Mutating a nanobody against a bacterial phosphatidylethanolamine-binding protein

The surface that this nanobody covers on its target, a bacterial phosphatidylethanolamine-binding protein, consists mostly of loops, along with a little helix and strand. It offers phenylalanines, a tryptophan and prolines for nonpolar contact, and glutamates and a lysine for charge pairing. Every structure and outcome here is a computed prediction, and none comes from an assay.

Target sequence: MFTINSPAVADGGELPEKYAEKNLVSPPLTWSNVPEGTKSLALAMTDPDLPEAFNFPRVFAHWLVYNISPDLQELPEGASPGRMPKGTEELNSDFVLFGSEAHKNHYAGPWPPDRSHRYVFTLYALKVEHLEIEGNADFVEFAKQVLPVTIDTTSLCVRYGPAGSPLPG

Starting nanobody: QVQLQESGGGLVQAGGSLRLSCAVSGITADDYRGYWYRQAPGKQRELVAIILDTDGTFYADSAKGRFTISRDNTKNTVYLQMDNLKPEDTAVYYCNANRGRRQYWGQGTQVTVSS

Predicted structure:
């Protein structure tokens, strides 16, 4: 079965603070059983739990990655920013849409203001070797490029929230 | 040690403007995310606006286009400029600073918008 995991956090678990907030350190990710025919991988980290009352995207993207070599079985801790494997590309997080220039082209960790949110890492196995995506593309454009060429996906769901917020049950 | 003090509330006519201030001490200006919440009588406290430590901003739908959150790093003060005020904006407004997994609250300032 195509699976993605993290040595730092179990599925449904709480993401360690070192990967959150001001800390620009992507978590370590590992995966296995990449489908036959896969020629590259893409990865998105998204928050689906933003309040409807805000002018947010319905799905808020924290990390968008593509052109990952099909021969890789991991992204090591801290690969983003600045230490991604050769050939791997990153797009802006959705923070850039709201004026945060400091979040261009790399991982942006969880920092929900109200309660514990889900953060979903989705790994896409792609049947193409290479994608050309504009560097300022948002999640909608990322998905338009990635989904039509996706063989299979796997996901890891983690949670993060303010101190005293219980972990999801 | 981290303390937040709101000011600038008061009574204003519908269509008017107010500027709320939140003086922050015990934490440096670039080390926290700033928030404005409000709570009307009989309602749950709601988040109105966010300013990131990187100065990106987010607004509730009810505030978008009328309210502006900002920060003066020299004075370590977070502001909420409220324009075109409506009676439904009447509430106690609370400032909140968030660093790490900690949130710090002010005491609140009353805003009353008369028709």
């Amino acid at each position: 079965m195509f699976t993605i995991n993290s040595p730092a956090v179990a599925d449904g678990g709480e993401l360690p603070e070192k990967y959150a907030e001001k800390n620009l350190v992507s978590p370590p990710l590992t995966w296995s059983n990449v489908p036959e025919g896969t020629k590259s991988l893409a990865l998105a980290m998204t928050d689906p739990d933003l309040p409807e009352a805000f002018n947010f995207p319905r799905v808020f993207a924290h990390w968008l990655v593509y052109n990952i070599s099909p021969d890789l079985q991991e992204l090591p801790e801290g690969a983003s920013p600045g230490r991604m494997p050769k050939g791997t590309e990153e797009l802006n997080s959705d923070f850039v849409l709201f004026g945060s220039e400091a979040h261009k082209n790399h991982y942006a960790g969880p920092w929900p203001p109200d309660r514990s949110h889900r953060y979903v890492f989705t790994l896409y196995a792609l049947k193409v070797e290479h994608l050309e995506i504009e560097g300022n593309a948002d999640f909608v454009e990322f998905a338009k490029q990635v989904l039509p060429v996706t063989i299979d996906t796997t996901s890891l769901c983690v949670r993060y929230g303010p101190a005293g917020s219980p972990l999801p049950g | 040690q981290v303390q937040l003090q709101e000011s600038g509330g008061g009574l204003v006519q519908a269509g008017g403007s107010l500027r709320l201030s939140c003086a922050v001490s015990g934490i440096t200006a670039d080390d926290y995310r700033g928030y404005w919440y409000r709570q009307a009588p009989g309602k749950q406290r709601e988040l109105v606006a966010i300013i990131l430590d990187t100065d990106g901003t987010f607004y509730a739908d009810s505030a978008k286009g009328r309210f502006t959150i900002s920060r003066d790093n020299t004075k370590n003060t977070v502001y909420l400029q409220m324009d075109n005020l409506k009676p439904e904006d009447t509430a106690v407004y609370y400032c909140n600073a968030n660093r790490g997994r900690r949130q710090y609250w002010g005491q609140g300032t009353q805003v009353t918008v008369s028709s």

Residues are numbered sequentially along each chain, without an antibody numbering scheme. All mutations are in the nanobody, and the target's residues are labelled as such. Each design is made from, and compared with, the best one so far, called the incumbent.

1. Thr54Ser shortens a CDR2 residue that hydrogen-bonds to target Ser100 and rests against target Ala102 and His103. The design scores below the starting nanobody and is dropped. Its placement on the target is too uncertain to read contacts from. Serine keeps the hydroxyl but lacks the methyl group, so lost nonpolar contact is a possible cause.

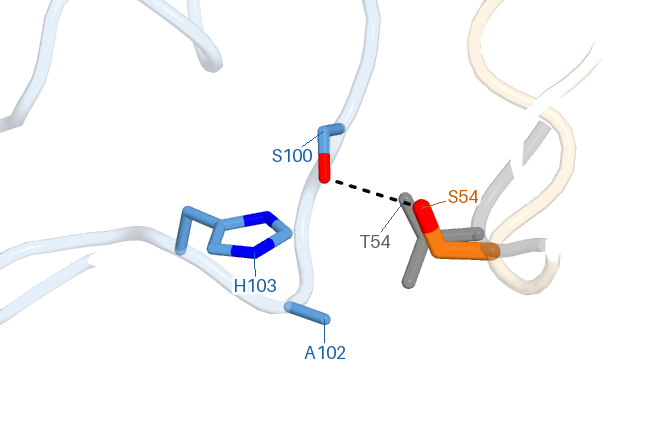
Thr54Ser beside target Ser100, Ala102 and His103, with the old side chain gray, the new one orange and target residues blue. Only one of the repeated predictions is pictured each time, with dashes for its possible hydrogen bonds; the text goes by what most predictions agree on, which may be fewer bonds.

2. Gly100Arg adds a side chain in CDR3, where glycine offers only a backbone hydrogen bond to target Glu21. This design scores far above the incumbent and replaces it. Arg100 keeps that bond and forms a salt bridge with target Glu17, while the nanobody's Asn98 gains hydrogen bonds to target Trp111 and Pro112. A long, positive side chain probably suits this acidic stretch.

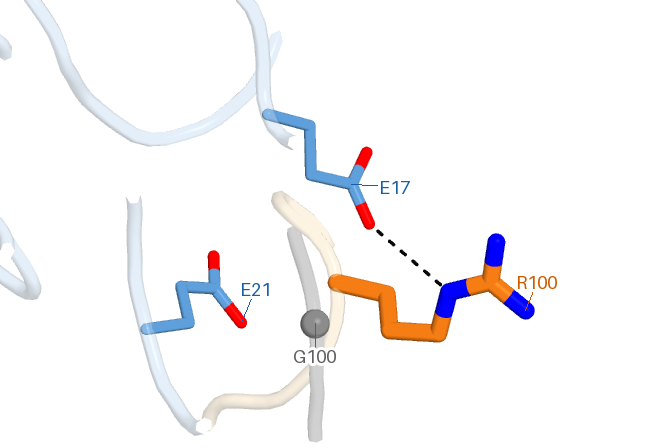
Gly100Arg with target Glu17 and Glu21.

3. Asp53Phe, Gly56Thr and Thr57Met in CDR2 come with Asn98Tyr in CDR3. Asp53 pairs with target Lys22 and contacts target Trp111, Gly56 grazes target residues 98 to 100, and Thr57 bonds to target Phe98 backbone to backbone. Asn98 hydrogen-bonds to target Trp111 and Pro112. The combination scores far below the incumbent and is discarded. No reliable binding geometry emerges. Added bulk and lost polar partners are both plausible causes, but no single mutation can be blamed.

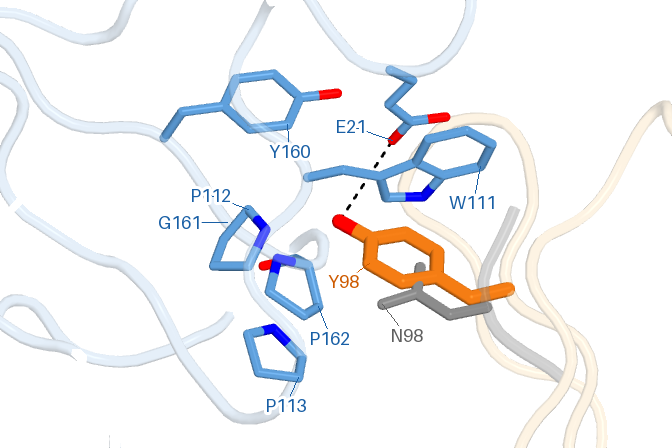
Asn98Tyr with target Glu21, Trp111, Pro112, Pro113 and Pro162 among the surrounding residues.

4. Tyr59Leu changes a CDR2 residue that only skims target Ala53, Phe54 and Asn55. Scoring above the incumbent, this design takes its place. Leu59 merely brushes target Phe54, and some nearby contacts disappear, including the backbone bond from Thr57 to target Phe98. The contacts do not explain the gain.

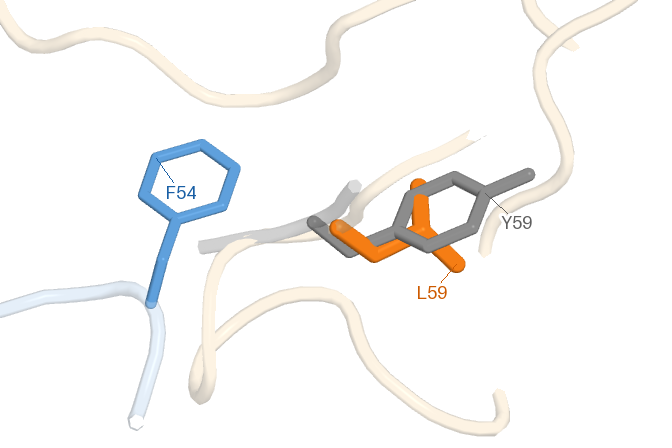
Tyr59Leu next to target Phe54.

5. Asp30Tyr and Arg33Met in CDR1 join Ile50Met in CDR2 and Asn98Phe in CDR3. The backbone of Asp30 bonds to target Lys22, while Arg33 lies against target Phe95 and Trp111 and bonds to the latter's backbone. Ile50 contacts target Phe54, and Asn98 bonds to target Trp111 and Pro112. The result scores far below the incumbent, which stays. Tyr30 keeps the backbone bond and Met50 adds contact with target Pro113. Met33 retains only nonpolar contact with target Trp111, and Phe98 of the nanobody settles against that tryptophan and target Pro112 and Pro162. Trading hydrogen bonds for hydrophobic bulk here may be costly, though the mutations cannot be separated.

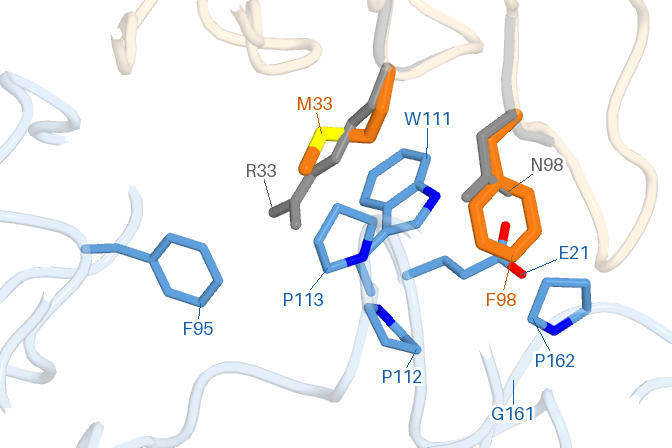
Asn98Phe and Arg33Met near target Phe95, Trp111, Pro112 and Pro162.

6. Phe58Asn puts a small polar group in CDR2, where the old ring sits among target Phe54, Phe56, Phe95 and Phe98. The design scores above the incumbent and is carried forward. Asn58 still touches all of these except target Phe95, and it hydrogen-bonds to the backbone of target Leu97. The nanobody's Ile50 and Leu52 now reach target Phe98. The smaller residue may let its neighbors close in while satisfying a backbone group, which suggests that an aromatic patch need not be met with another ring.

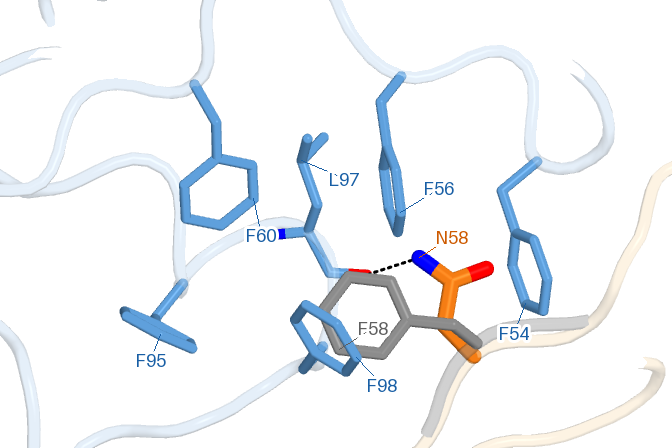
Phe58Asn among target Phe54, Phe56, Phe60, Phe95, Leu97 and Phe98.

7. Gly56Val places a branched side chain at a CDR2 position that makes only glancing contact with target Phe98. It scores far below the incumbent and is not kept. Val56 does press against target Phe98 and Ser100, but Ile50 loses target Phe98, Arg33 loses target Phe95, and Asp30 loses a salt bridge with target Lys22. Glycine probably permits a close approach or a backbone turn that valine cannot.

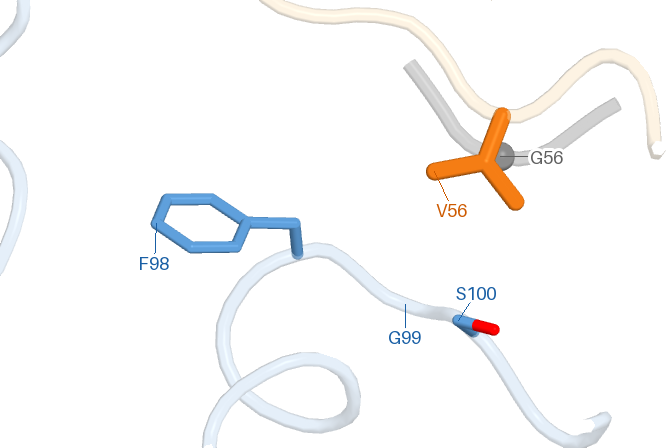
Gly56Val beside target Phe98, Gly99 and Ser100.

8. Arg33Thr in CDR1 accompanies Arg99Pro, Arg100Lys and Arg101Lys in CDR3. Arg33 contacts target Phe95 and Trp111, Arg99 grazes target Glu21 and Trp111, and Arg100 pairs with target Glu17. Arg101 pairs with target Glu14 and lies along target residues 160 to 163, bonding to their backbone. The incumbent stands, as this design scores below it. Both lysines keep the salt bridges, but Lys101 loses the bonds to target Gly161 and Ala163. Thr33 hardly reaches target Trp111, and Pro99 remains peripheral. Arginine's reach and hydrogen bonding may matter beyond its charge, although no mutation is isolated.

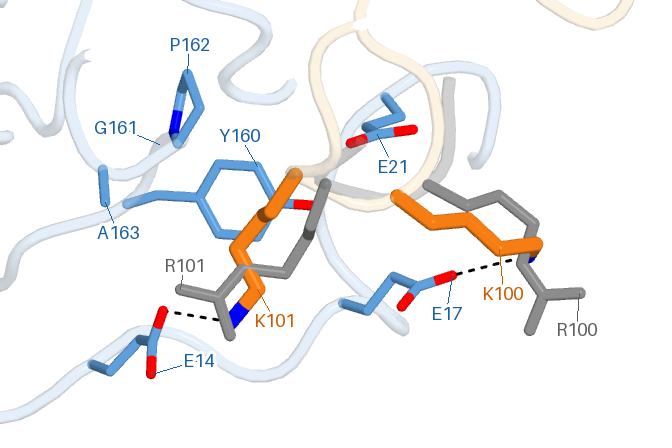
Arg101Lys and Arg100Lys with target Glu14, Glu17, Glu21 and residues 160 to 163.

9. Asp30Arg reverses the charge of a CDR1 residue that has both a salt bridge and a backbone hydrogen bond with target Lys22. The design scores about level with the incumbent, which is retained. Arg30 keeps only the backbone bond. The salt bridge apparently contributes little, perhaps because water competes for it.

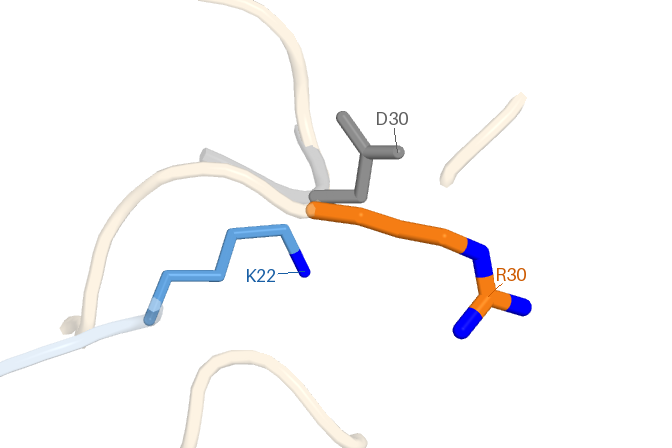
Asp30Arg next to target Lys22.

10. Arg33Thr, Leu52Pro, Asn58Gly and Arg100Glu span all three CDRs. Arg33 contacts target Phe95 and Trp111, and Leu52 contacts target Phe95 and Phe98. Asn58 sits among the target's phenylalanines and bonds to target Leu97, while Arg100 pairs with target Glu17. Together the mutations score far below the incumbent and are set aside. The prediction cannot place this nanobody with confidence. Glu100 would bring a negative charge to an acidic patch, and the other changes shorten contacting side chains, so any of them could contribute.

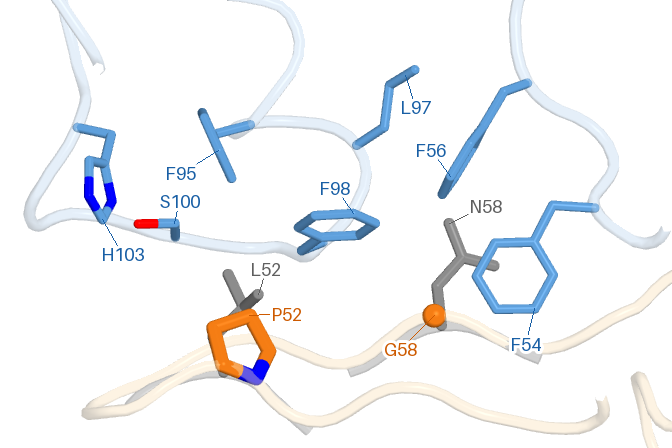
Asn58Gly and Leu52Pro near target Phe54, Phe56, Phe95, Leu97 and Phe98.

11. Arg99Tyr swaps a charge for an aromatic ring at a CDR3 position that only brushes target Glu21 and Trp111. The design scores about the same as the incumbent and is not adopted. Tyr99 is just as loosely engaged, which probably explains why the swap matters so little.

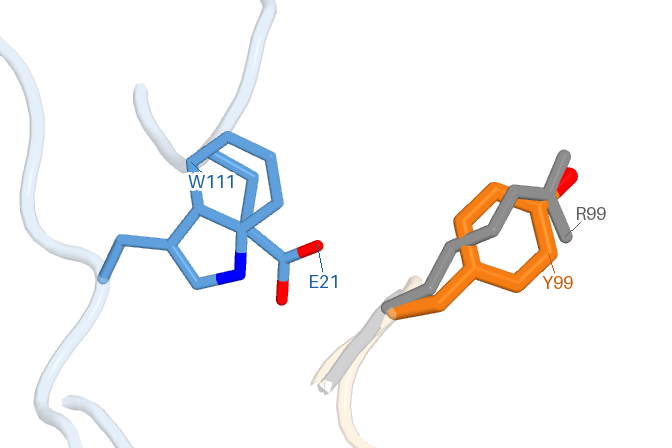
Arg99Tyr with target Glu21 and Trp111.

12. Thr54Arg and Leu59Tyr in CDR2 are combined with Asn98Gly and Arg99Tyr in CDR3. Thr54 bonds to target Ser100 and touches target Ala102, and Asn98 bonds to target Trp111 and Pro112. Leu59 and Arg99 make only marginal contact. This design scores above the incumbent, and all four mutations are carried forward, restoring the original Tyr59. Arg54 keeps target Ala102, extends to target Leu24 and bonds to the backbone of target Lys22. The nanobody's Leu52 and Asp53 now engage target His103, while Tyr59, Gly98 and Tyr99 scarcely touch the target. The longer reach at position 54 is a plausible cause, though it is not tested alone. The hydrogen bonds of Asn98 are evidently dispensable in this setting.

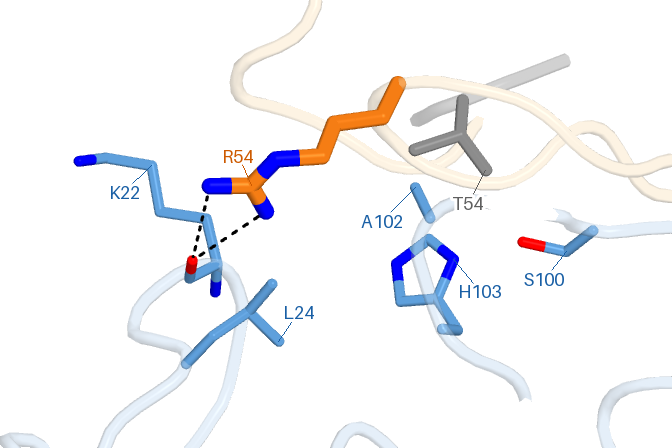
Thr54Arg with target Lys22, Leu24, Ser100, Ala102 and His103.

13. Ile50Phe enlarges a CDR2 residue lying against target Phe54, Phe56 and Phe98. Scoring roughly even with the incumbent, the design does not displace it. Phe50 meets the same partners, so isoleucine probably already supplies the nonpolar contact this spot can use.

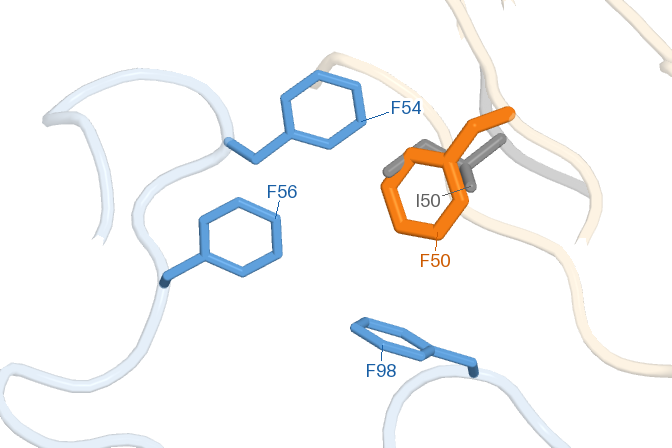
Ile50Phe among target Phe54, Phe56 and Phe98.

14. Gly56Val is now applied to the current incumbent, where this CDR2 glycine lightly touches target Phe98 and Ser100. The design scores far below the incumbent and is rejected. This time the complex has no dependable predicted arrangement. A large drop in two backgrounds strengthens the inference that this position needs glycine's small size or flexibility.

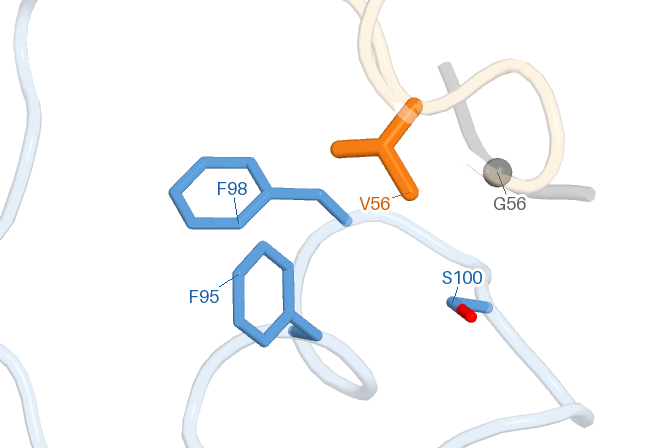
Gly56Val near target Phe95, Phe98 and Ser100.

15. Asp55Thr removes a CDR2 carboxylate from a residue that hydrogen-bonds to target Ser100 and to the backbone of target Glu101 and Ala102. The design scores below the incumbent, which remains in place. Thr55 bonds to the backbone of target Gly99 and Glu101 but loses target Ser100 and Ala102, and the nanobody's Ile50, Leu52 and Asp53 each lose a contact. A carboxylate probably accepts hydrogen bonds from this loop better than a hydroxyl does.

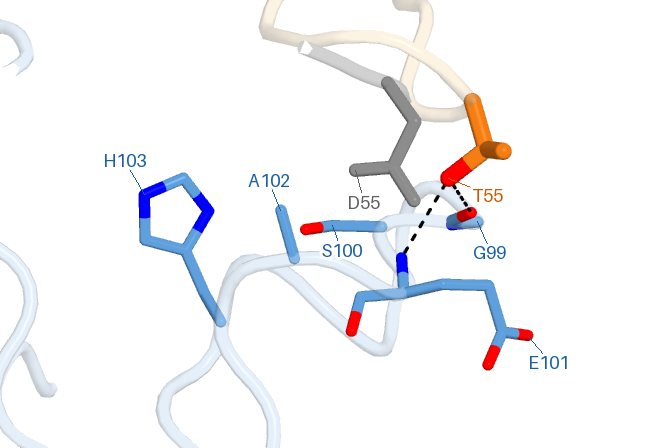
Asp55Thr beside the target loop from Gly99 to His103.

The best design overall is design 12, which scores far above the starting nanobody and has a confidently predicted interface. It differs from the start by Thr54Arg, Phe58Asn, Asn98Gly, Arg99Tyr and Gly100Arg.

Final nanobody: QVQLQESGGGLVQAGGSLRLSCAVSGITADDYRGYWYRQAPGKQRELVAIILDRDGTNYADSAKGRFTISRDNTKNTVYLQMDNLKPEDTAVYYCNAGYRRRQYWGQGTQVTVSS

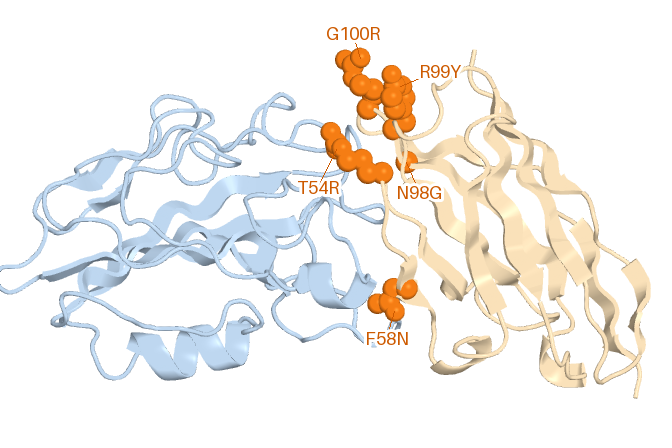
The whole final complex, with the target pale blue, the nanobody pale orange and the side chains that differ from the start as orange spheres.

Against this target, the predictions favor positive side chains in CDR3, with Arg100 facing target Glu17 and Arg101 facing target Glu14 and the backbone of target residues 161 to 163. Arg100 brings the largest gain from a single mutation. At the target's phenylalanines, the predictions favor hydrophobic residues at nanobody positions 50 and 52 beside a compact asparagine at 58. Along target residues 98 to 103, they favor the nanobody's Gly56 and Asp55, and, less certainly, a long arginine at 54. Nanobody positions 30 and 99 tolerate the single swaps tried, and position 59 has no clear requirement.

The clearest changes to avoid in the nanobody are valine at 56, threonine at 55 and serine at 54. Aromatic residues at 98, replacements for Arg33, lysine at 101 and glutamate at 100 also appear only in lower-scoring designs, but always alongside other mutations, so the predictions against them are weaker evidence.